Designing a minibinder for a Bacillaceae DUF4304 protein

The binder covers a mixed surface on its target, a DUF4304 domain-containing protein from Bacillaceae. Strands and loops with many polar and charged side chains lie beside a helical stretch that offers aromatic and aliphatic ones.

Target sequence: MLLKGVFMDIKEFKKFVDEVLLANGMKKRRSNYYFDNEDIISVLGLQKTSYTNGYYLNLSYVIKDLNTKEISNYTNGNIRLSFKFKYNRKLTDLIEIHNVEKELLIEQFDKNINKYILSIKSISDLQKLLKKEPELLFHTTLETKKFLDID

The starting binder, 65 residues long: MITMFIDRGKKGGKPYASVEVFYYSKKGYLKFVVIVPIEKDDTMEEIGKKALKKAKEIIKIFESL

Here is the predicted structure of the unmutated complex.
């Protein structure tokens, strides 16, 4: 369905994010969204910018075998990243809600959810991701690198 | 070996990232924070590149001691 020319306000955007993430099998707890799998818990949080009606989608992976305590939010994970959005041939982490059509957000959320959440269930999936995107190693703890046998 | 945890916020009313840097080497362990400006549309990777550039200067001094 084409939603050309449809833009969301802040309340609509937050509702959109909530609905899309829950529809993809994530569970909300307080202000974060969780995708719980056998080996990996993906934790996603929405962060508002200081200056605009802009938002980041921050994700971390929690490796169950490394973490005996419950992770309360996206800032405590073993590997950290943000969703990437492509607007006008430019890649960014930032969603400026007044500058992006809803249809494009639907498409971009689908791509990020499939690539970084639904496809990442096991330790092997995580190892393959880090091999394809080695820049993520700069955002991976030393303990995690040792656990995944990466150096 | 280097790990960076990026916290996007502000400094003096302007968008800045506070980047916590963890550095592990044979010489020892170093933990410090670098502050870098956030340009419009900067990804976490672009912020990381700015932070790494500053971090490498500090690390170079540490290794020379």
């Amino acid at each position: 369905m084409l939603l050309k020319g449809v833009f969301m306000d802040i309340k609509e955007f937050k509702k959109f994010v909530d609905e899309v993430l829950l529809a993809n099998g994530m569970k909300k707890r307080r202000s974060n969204y969780y995708f719980d799998n056998e080996d990996i818990i993906s934790v996603l949080g929405l962060q508002k910018t200081s200056y605009t009606n802009g938002y980041y989608l921050n994700l971390s992976y929690v490796i169950k075998d490394l973490n005996t305590k419950e992770i309360s939010n996206y800032t405590n994970g073993n590997i950290r990243l943000s969703f990437k959005f492509k607007y006008n041939r430019k890649l960014t982490d930032l969603i400026e809600i007044h500058n992006v059509e809803k249809e494009l957000l639907i498409e971009q959320f689908d791509k990020n959810i499939n690539k970084y959440i639904l496809s990442i269930k096991s330790i092997s999936d995580l190892q393959k991701l880090l091999k394809k995107e080695p820049e993520l190693l700069f955002h991976t703890t030393l303990e995690t690198k040792k656990f995944l046998d990466i150096d | 070996m280097i790990t960076m945890f990026i916290d996007r916020g502000k400094k003096g009313g302007k968008p800045y990232a506070s980047v916590e840097v963890f550095y592990y080497s044979k010489k020892g362990y170093l933990k410090f924070v670098v502050i870098v400006p956030i340009e419009k549309d900067d990804t976490m990777e672009e912020i990381g590149k700015k932070a790494l550039k500053k971090a490498k200067e500090i690390i170079k001094i540490f290794e020379s001691l």

The binder's first strand runs from the target's Phe138 and Lys145 toward its Tyr56 and Asp93, while a loop and the adjoining helix lie near the target's Lys84 and Thr92. All structures and outcomes here are computed, and none is measured. Each round makes substitutions in the best design so far and is compared with it.

1. What happens when the binder's threonine 43 is changed to glutamine? The substitution is predicted to destabilize the complex. This loop residue still rests on the target's Thr92 and Asp93 but trades Lys84 for Leu91, and binder Asp41 loses its backbone hydrogen bond to Thr92. The longer side chain may fit the loop less well, and it is dropped.

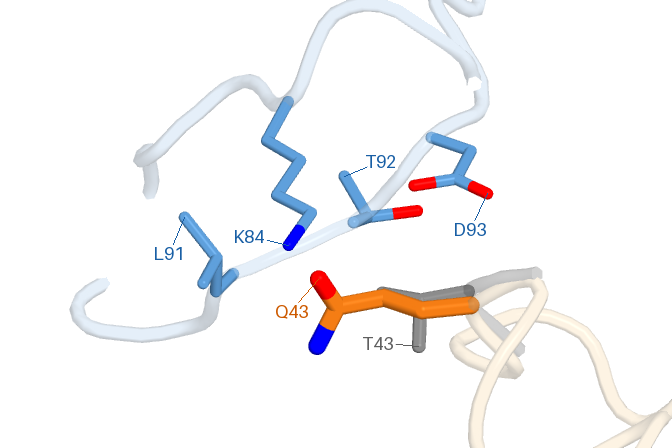
Threonine 43 to glutamine, with the old side chain in gray, the new in orange, and the target's Lys84, Leu91, Thr92 and Asp93 in blue. Each close-up shows one of several predicted models, with close polar atoms joined by dashes; only those that persist from model to model count as bonds in the text.

2. How does the binder fare with arginine 8 to lysine and threonine 43 to alanine? Together they are predicted to destabilize the complex greatly, and both are discarded. Arg8, on the first strand, hydrogen bonds to the target's Gln47, Asn58 and Ser82, lies against Tyr56 and forms a salt bridge with Asp93. The variant has no reliable placement, so neither substitution can be blamed alone.

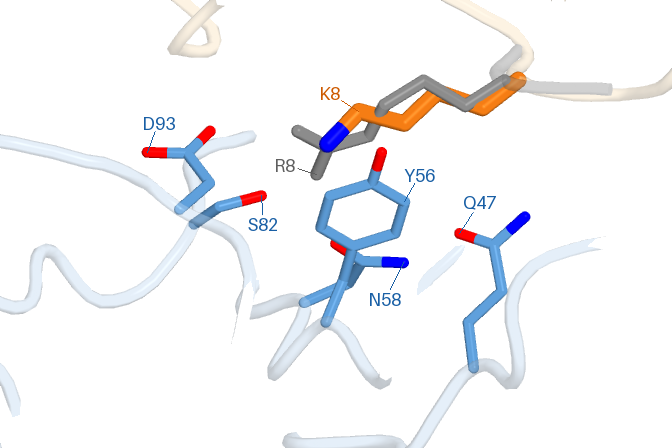
Arginine 8 to lysine, overlaid on the earlier pose near the target's Tyr56, Ser82 and Asp93.

3. What about arginine 8 to asparagine, glycine 13 to valine and threonine 43 to asparagine? The prediction is a large destabilization, with no dependable pose, and the set is rejected. Asparagine lacks the reach and charge that arginine brings to the target's Asp93, a plausible cause. However, the binder's loop positions 13 and 43 change too, the former having only grazed the target's Tyr51.

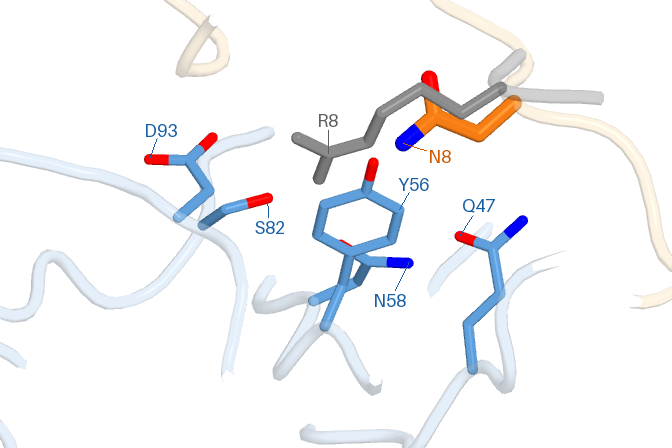
Arginine 8 to asparagine, overlaid on the earlier pose near the target's Asn58, Ser82 and Asp93.

4. What does lysine 49 to leucine do? Predicted stability is essentially unchanged. In the binder's helix, Lys49 only brushes the target's Glu135, and leucine makes no lasting contact, so there seems little to lose or gain. Lysine stays.

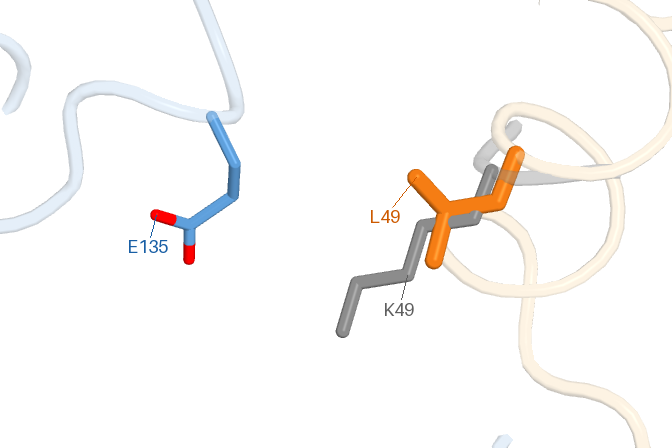
Lysine 49 to leucine beside the target's Glu135.

5. What follows from threonine 3 to serine, glycine 13 to serine and aspartate 42 to tyrosine? The complex is predicted to be about as stable as before, and none is kept. Binder Ser3 retains the hydrogen bond to the backbone of the target's Thr140, as a hydroxyl can, and adds packing on Thr141 and Leu142. The binder's loop positions 13 and 42 go from marginal contacts to no steady ones.

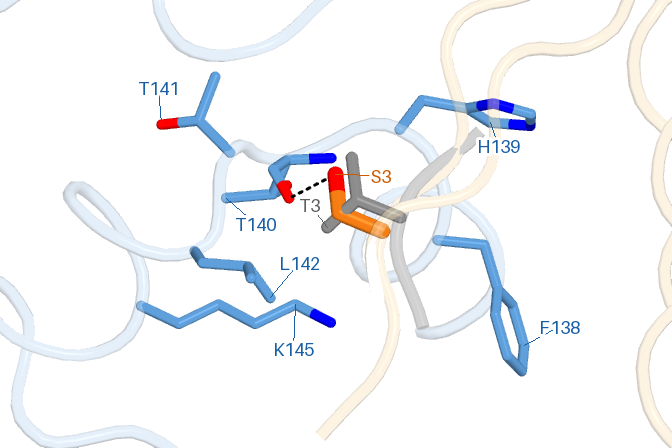
Threonine 3 to serine near the target's Thr140, Thr141 and Leu142.

6. How do arginine 8 to isoleucine, lysine 10 to isoleucine and leucine 52 to arginine play out? They are predicted to destabilize the complex severely and are abandoned. No trustworthy pose emerges. Isoleucine cannot pair with the target's Asp93, and a charge replaces the helix leucine that lay on the target's Phe138. Either could hurt, as could the change beside the target's Ser50.

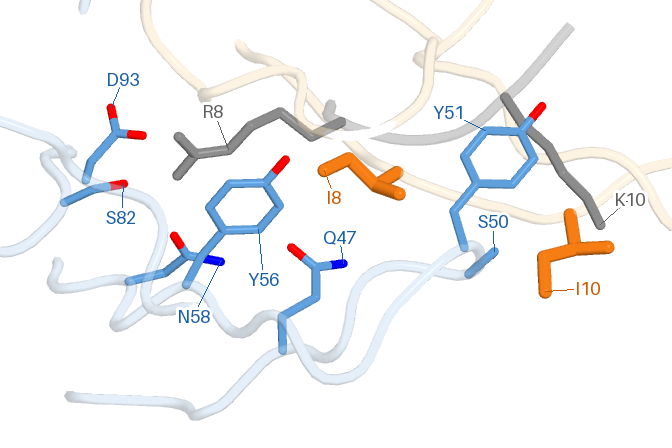
Arginine 8 and lysine 10, each to isoleucine, near the target's Ser50, Tyr56 and Asp93.

7. Where does proline 15 to serine lead? It leaves predicted stability about level. Proline, on the binder's second strand, sits against the ring of the target's Tyr51, which serine hardly reaches. That contact appears dispensable, though small gains elsewhere may offset its loss. Proline remains.

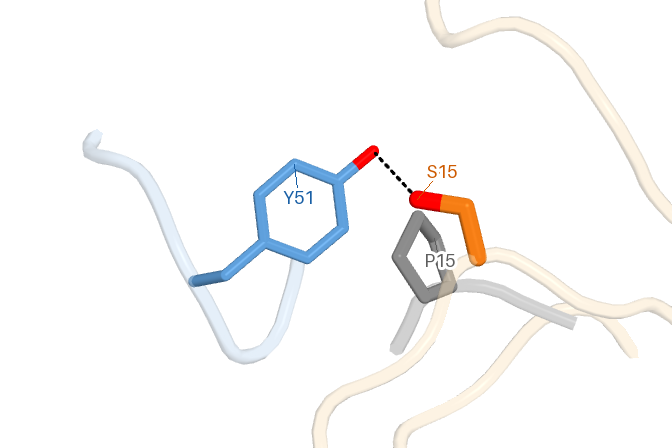
Proline 15 to serine beside the target's Tyr51.

8. What comes of aspartate 7 to asparagine, arginine 8 to lysine and lysine 10 to histidine? The predicted effect is neutral, and the set is not adopted. Binder Lys8 misses the target's Asn58 but keeps the other contacts, including the Asp93 salt bridge. Binder His10 still meets the target's Ser50, and Asn7 skims its Arg80. Lysine can thus serve at position 8 in this company, so round 2 may reflect the alanine or the combination.

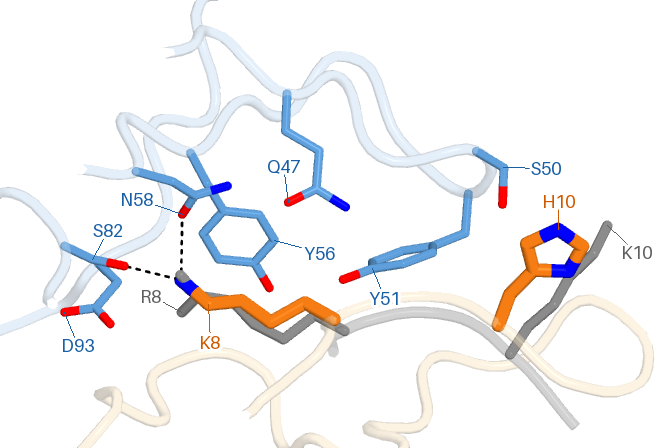
Arginine 8 to lysine and lysine 10 to histidine, near the target's Ser50, Tyr56 and Asp93.

9. What is the effect of lysine 40 to proline? It is predicted to stabilize the complex, and the variant becomes the best design so far. This loop position gives up a salt bridge with the target's Glu96, settling instead against Tyr51 and Thr52 with a backbone hydrogen bond to Tyr56. Proline restricts the backbone and may hold the loop in a shape that suits this patch.

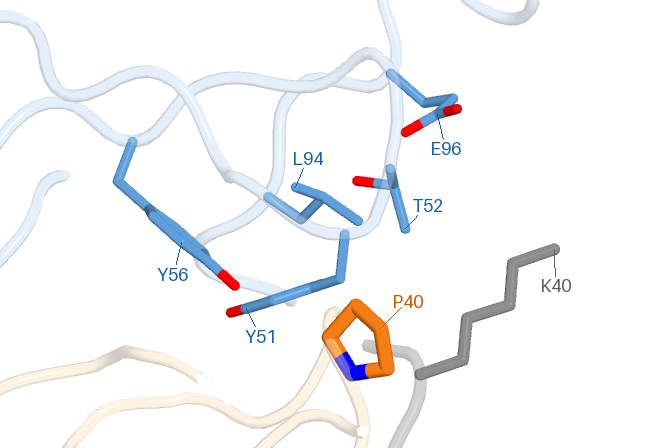
Lysine 40 to proline among the target's Tyr51, Thr52, Tyr56 and Glu96.

10. How does the design respond to methionine 1 to serine, aspartate 41 to glutamate and glycine 48 to serine? The complex is predicted to be stabilized, and all three carry forward. Binder Ser1 exchanges methionine's packing for a hydrogen bond to the target's Lys145. Binder Ser48, in the helix, hydrogen bonds to the target's His139 where glycine made no steady contact. Binder Glu41 keeps the backbone bond to the target's Thr92 but loses the Lys90 salt bridge and Leu94 packing. The new hydroxyls may explain the gain, though no substitution is isolated.

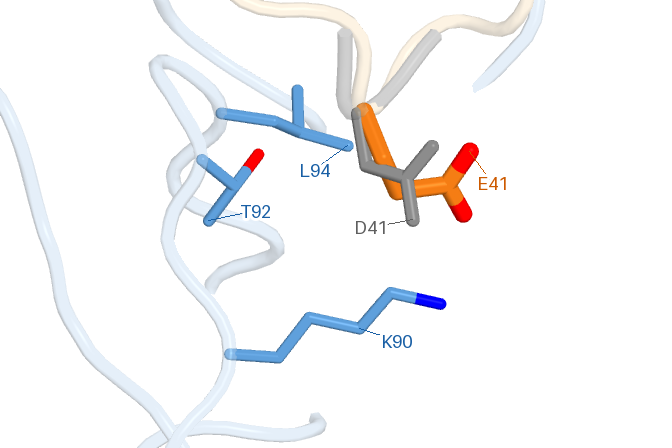
Aspartate 41 to glutamate near the target's Lys90, Thr92 and Leu94.

11. What do methionine 4 to phenylalanine and methionine 44 to tryptophan bring? Little changes in predicted stability, so both methionines stay. Binder Phe4 preserves the packing and backbone pairing with the target's Phe138. Binder Trp44, in the helix, extends beyond the target's Leu81 and Ser82 to Arg80 and His139. There seems to be room for the ring, but no net reward.

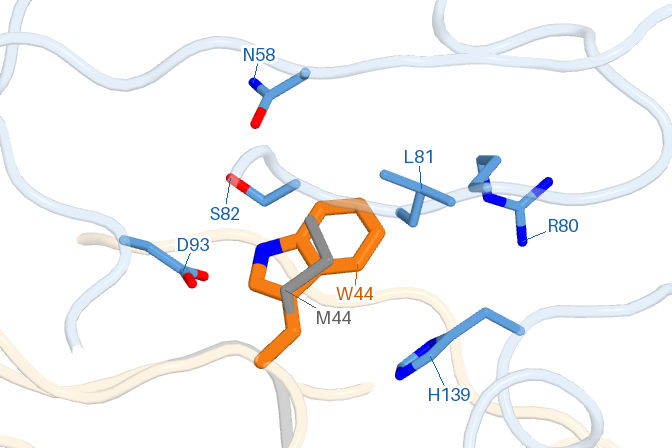
Methionine 44 to tryptophan near the target's Arg80, Leu81, Ser82 and His139.

12. What results from arginine 8 to isoleucine with isoleucine 38 to leucine? The pair is predicted to destabilize the complex sharply and is discarded. Binder Ile8 touches the target's Gln47 and Tyr56 but has neither arginine's hydrogen bonds nor its salt bridge. Binder Leu38 gains a backbone bond to the target's Tyr51, while its loop neighbors Pro40 and Glu41 lose theirs to the target's Tyr56 and Thr92.

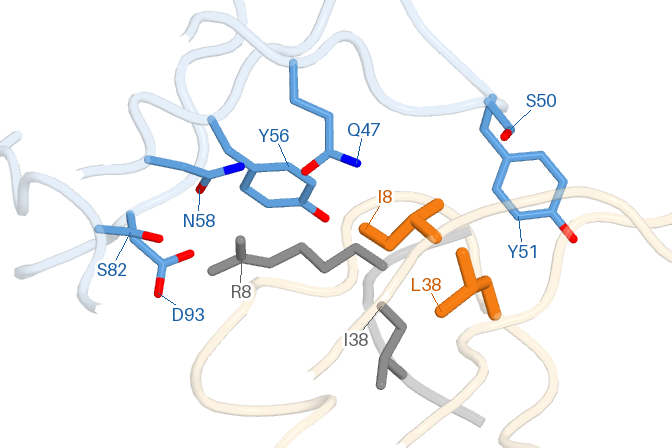
Arginine 8 to isoleucine and isoleucine 38 to leucine, near the target's Tyr51, Tyr56 and Asp93.

13. And arginine 8 to glutamine by itself? A large destabilization is predicted, so arginine stays. Glutamine makes only glancing contact with the target's Gln47, Ser50 and Tyr56, and the binder's loop loses the same backbone bonds as in round 12. This round isolates position 8: polarity is apparently not enough without a long, positive side chain to reach the target's Asp93.

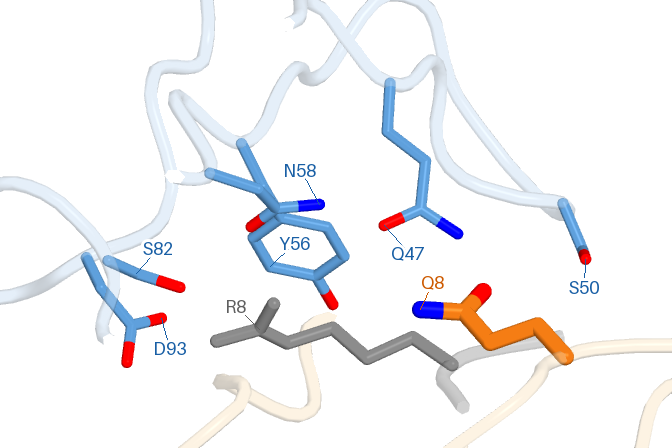
Arginine 8 to glutamine near the target's Gln47, Ser50, Tyr56 and Asp93.

14. What does methionine 4 to phenylalanine do alone? It is predicted neither to stabilize nor to destabilize the complex appreciably, and is not kept. Both residues lie on the target's Phe138 and pair with its backbone, suggesting that either hydrophobic side chain will serve.

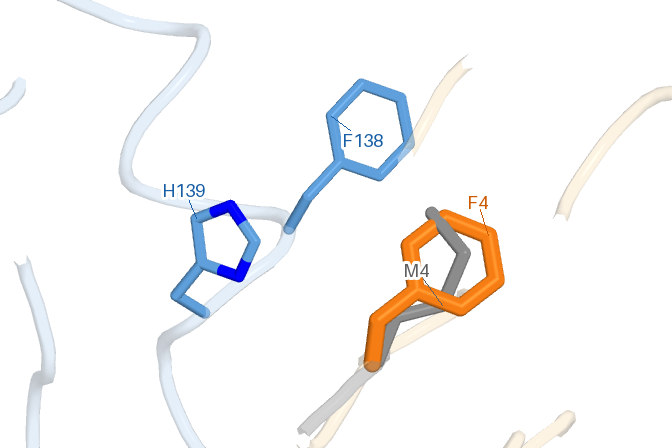
Methionine 4 to phenylalanine beside the target's Phe138 and His139.

15. How about lysine 10 to alanine? Predicted stability holds roughly steady. Trimming this first-strand side chain nearly removes its contact with the target's Ser50, which therefore seems to contribute little. The best design so far keeps lysine.

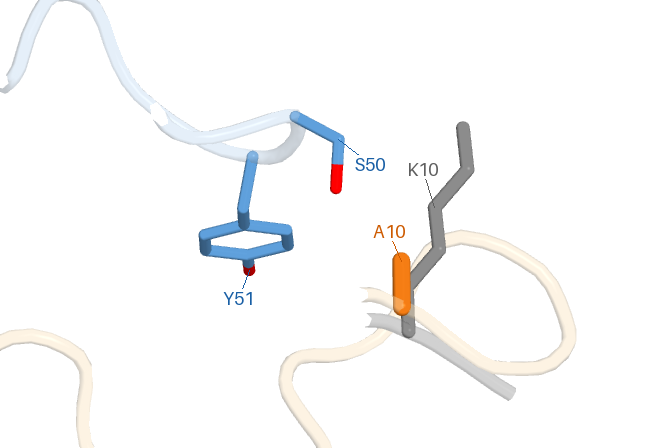
Lysine 10 to alanine beside the target's Ser50 and Tyr51.

16. What is the outcome of phenylalanine 5 to valine, arginine 8 to lysine and threonine 43 to valine? These are predicted to destabilize the complex and are set aside. Binder Val5 loses the ring's packing on the target's His139 and Thr141 and scarcely meets Arg80. Binder Lys8 keeps the salt bridge with the target's Asp93 but not the other hydrogen bonds, and Val43 loses touch with the target's Lys84. Any of these losses could contribute.

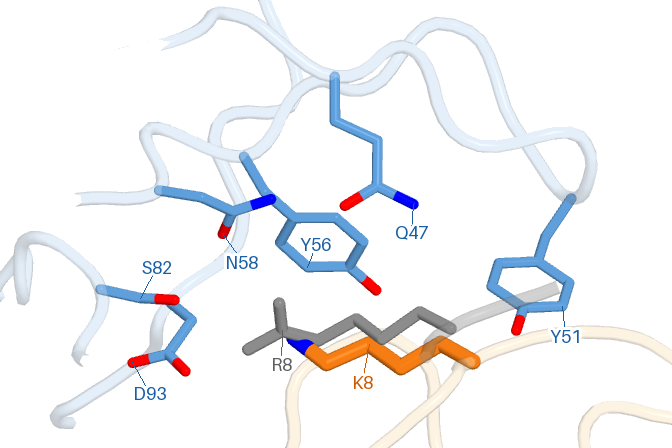
Arginine 8 to lysine near the target's Tyr56, Ser82 and Asp93.

17. What happens with serine 1 to leucine and glutamate 41 to tyrosine? The complex is predicted to be destabilized, and neither is retained. Binder Leu1 forfeits the hydrogen bond to the target's Lys145 and only grazes Leu142. Binder Tyr41 keeps its backbone bond to the target's Thr92 and adds packing there and on Leu94. The lost hydroxyl may outweigh that packing, but the effects are not separated.

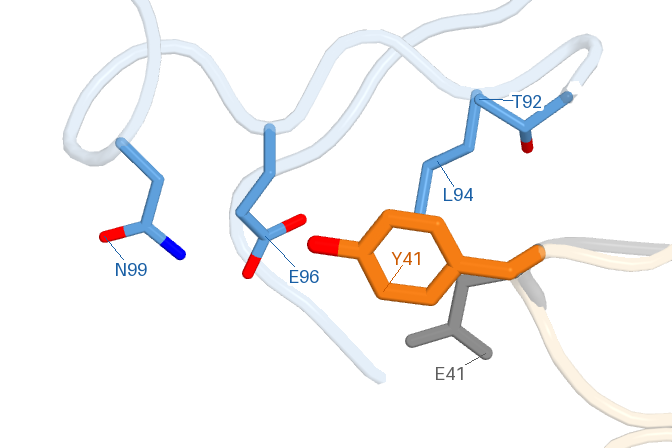
Glutamate 41 to tyrosine near the target's Thr92, Leu94 and Glu96.

18. What do phenylalanine 5 to tyrosine and tyrosine 24 to leucine do together? They are predicted to stabilize the complex, giving a new best design so far. Binder Tyr5 stays on the target's Arg80 and, though it leaves His139 and Thr141, gains a hydrogen bond to the backbone of Thr75. Binder Leu24, on the second strand, withdraws from the target's Leu142 as binder Thr3 comes to lie against it. The added hydroxyl is a plausible source of the gain, but it is not tested alone.

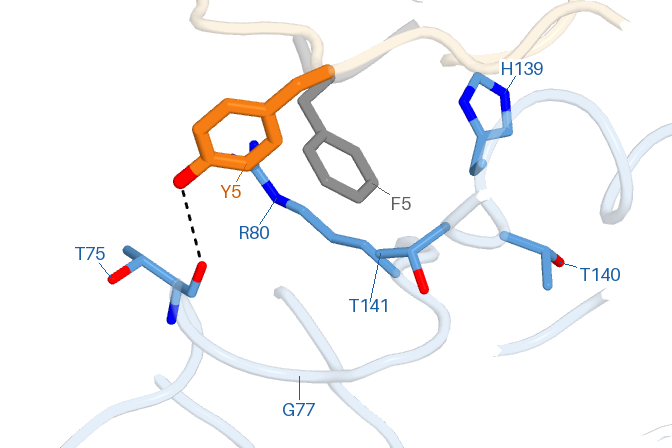
Phenylalanine 5 to tyrosine near the target's Thr75, Arg80, His139 and Thr141.

19. How do isoleucine 6 to lysine and proline 15 to tyrosine fare? They are predicted to destabilize the complex heavily and are rejected. Binder Ile6 lies on the target's His139 and makes a backbone hydrogen bond to Arg80, so lysine might bring like charges together. Tyrosine might also crowd the target's Tyr51. With no credible pose, the contacts cannot decide.

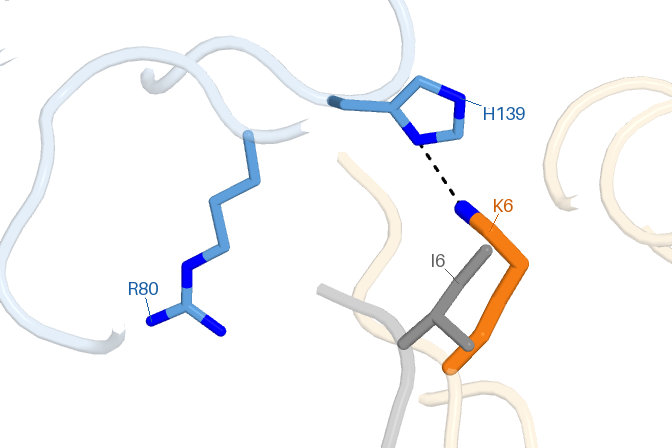
Isoleucine 6 to lysine beside the target's Arg80 and His139.

The best design overall comes from round 18 and is predicted to form a far more stable complex than the starting binder. It carries Ser1, Tyr5, Leu24, Pro40, Glu41 and Ser48.

Final sequence: SITMYIDRGKKGGKPYASVEVFYLSKKGYLKFVVIVPIEPEDTMEEISKKALKKAKEIIKIFESL

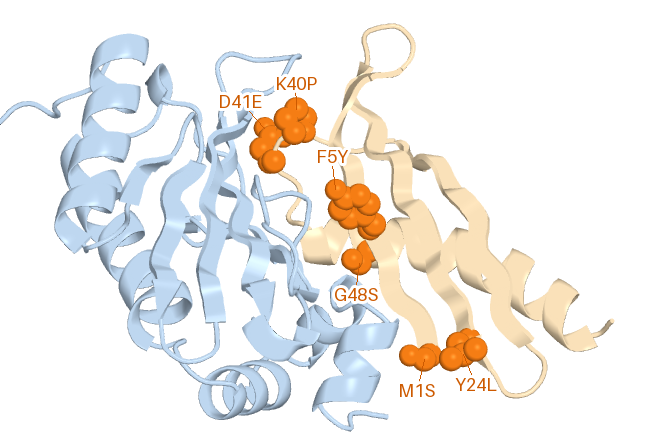
The final complex, with the target pale blue, the binder pale orange and side chains that differ from the start as orange spheres.

The predictions favor a long, positive side chain at binder position 8, lying on the target's Tyr56 and pairing with Asp93. Arginine is the safest choice, and lysine holds up in only one combination. They also favor proline at binder position 40, whose backbone bonds to the target's Tyr56. Hydroxyls appear in the improved combinations, without individual credit: binder Ser1 meets the target's Lys145, Tyr5 its Thr75 backbone and Ser48 its His139.

Around these, the modelled interface uses binder position 4 to pair with the backbone of the target's Phe138, Ile6 and Leu52 for hydrophobic contact with the target's His139 and Phe138, and Met44 to rest on the target's Leu81. Binder Thr43 is best left alone, since every variant replacing it fares worse, though only glutamine is tested singly. Positions 4, 10, 15 and 49 each tolerate a lone substitution without gain. The predictions argue most clearly against an uncharged residue at position 8 and, less certainly, against positive charges at positions 6 and 52.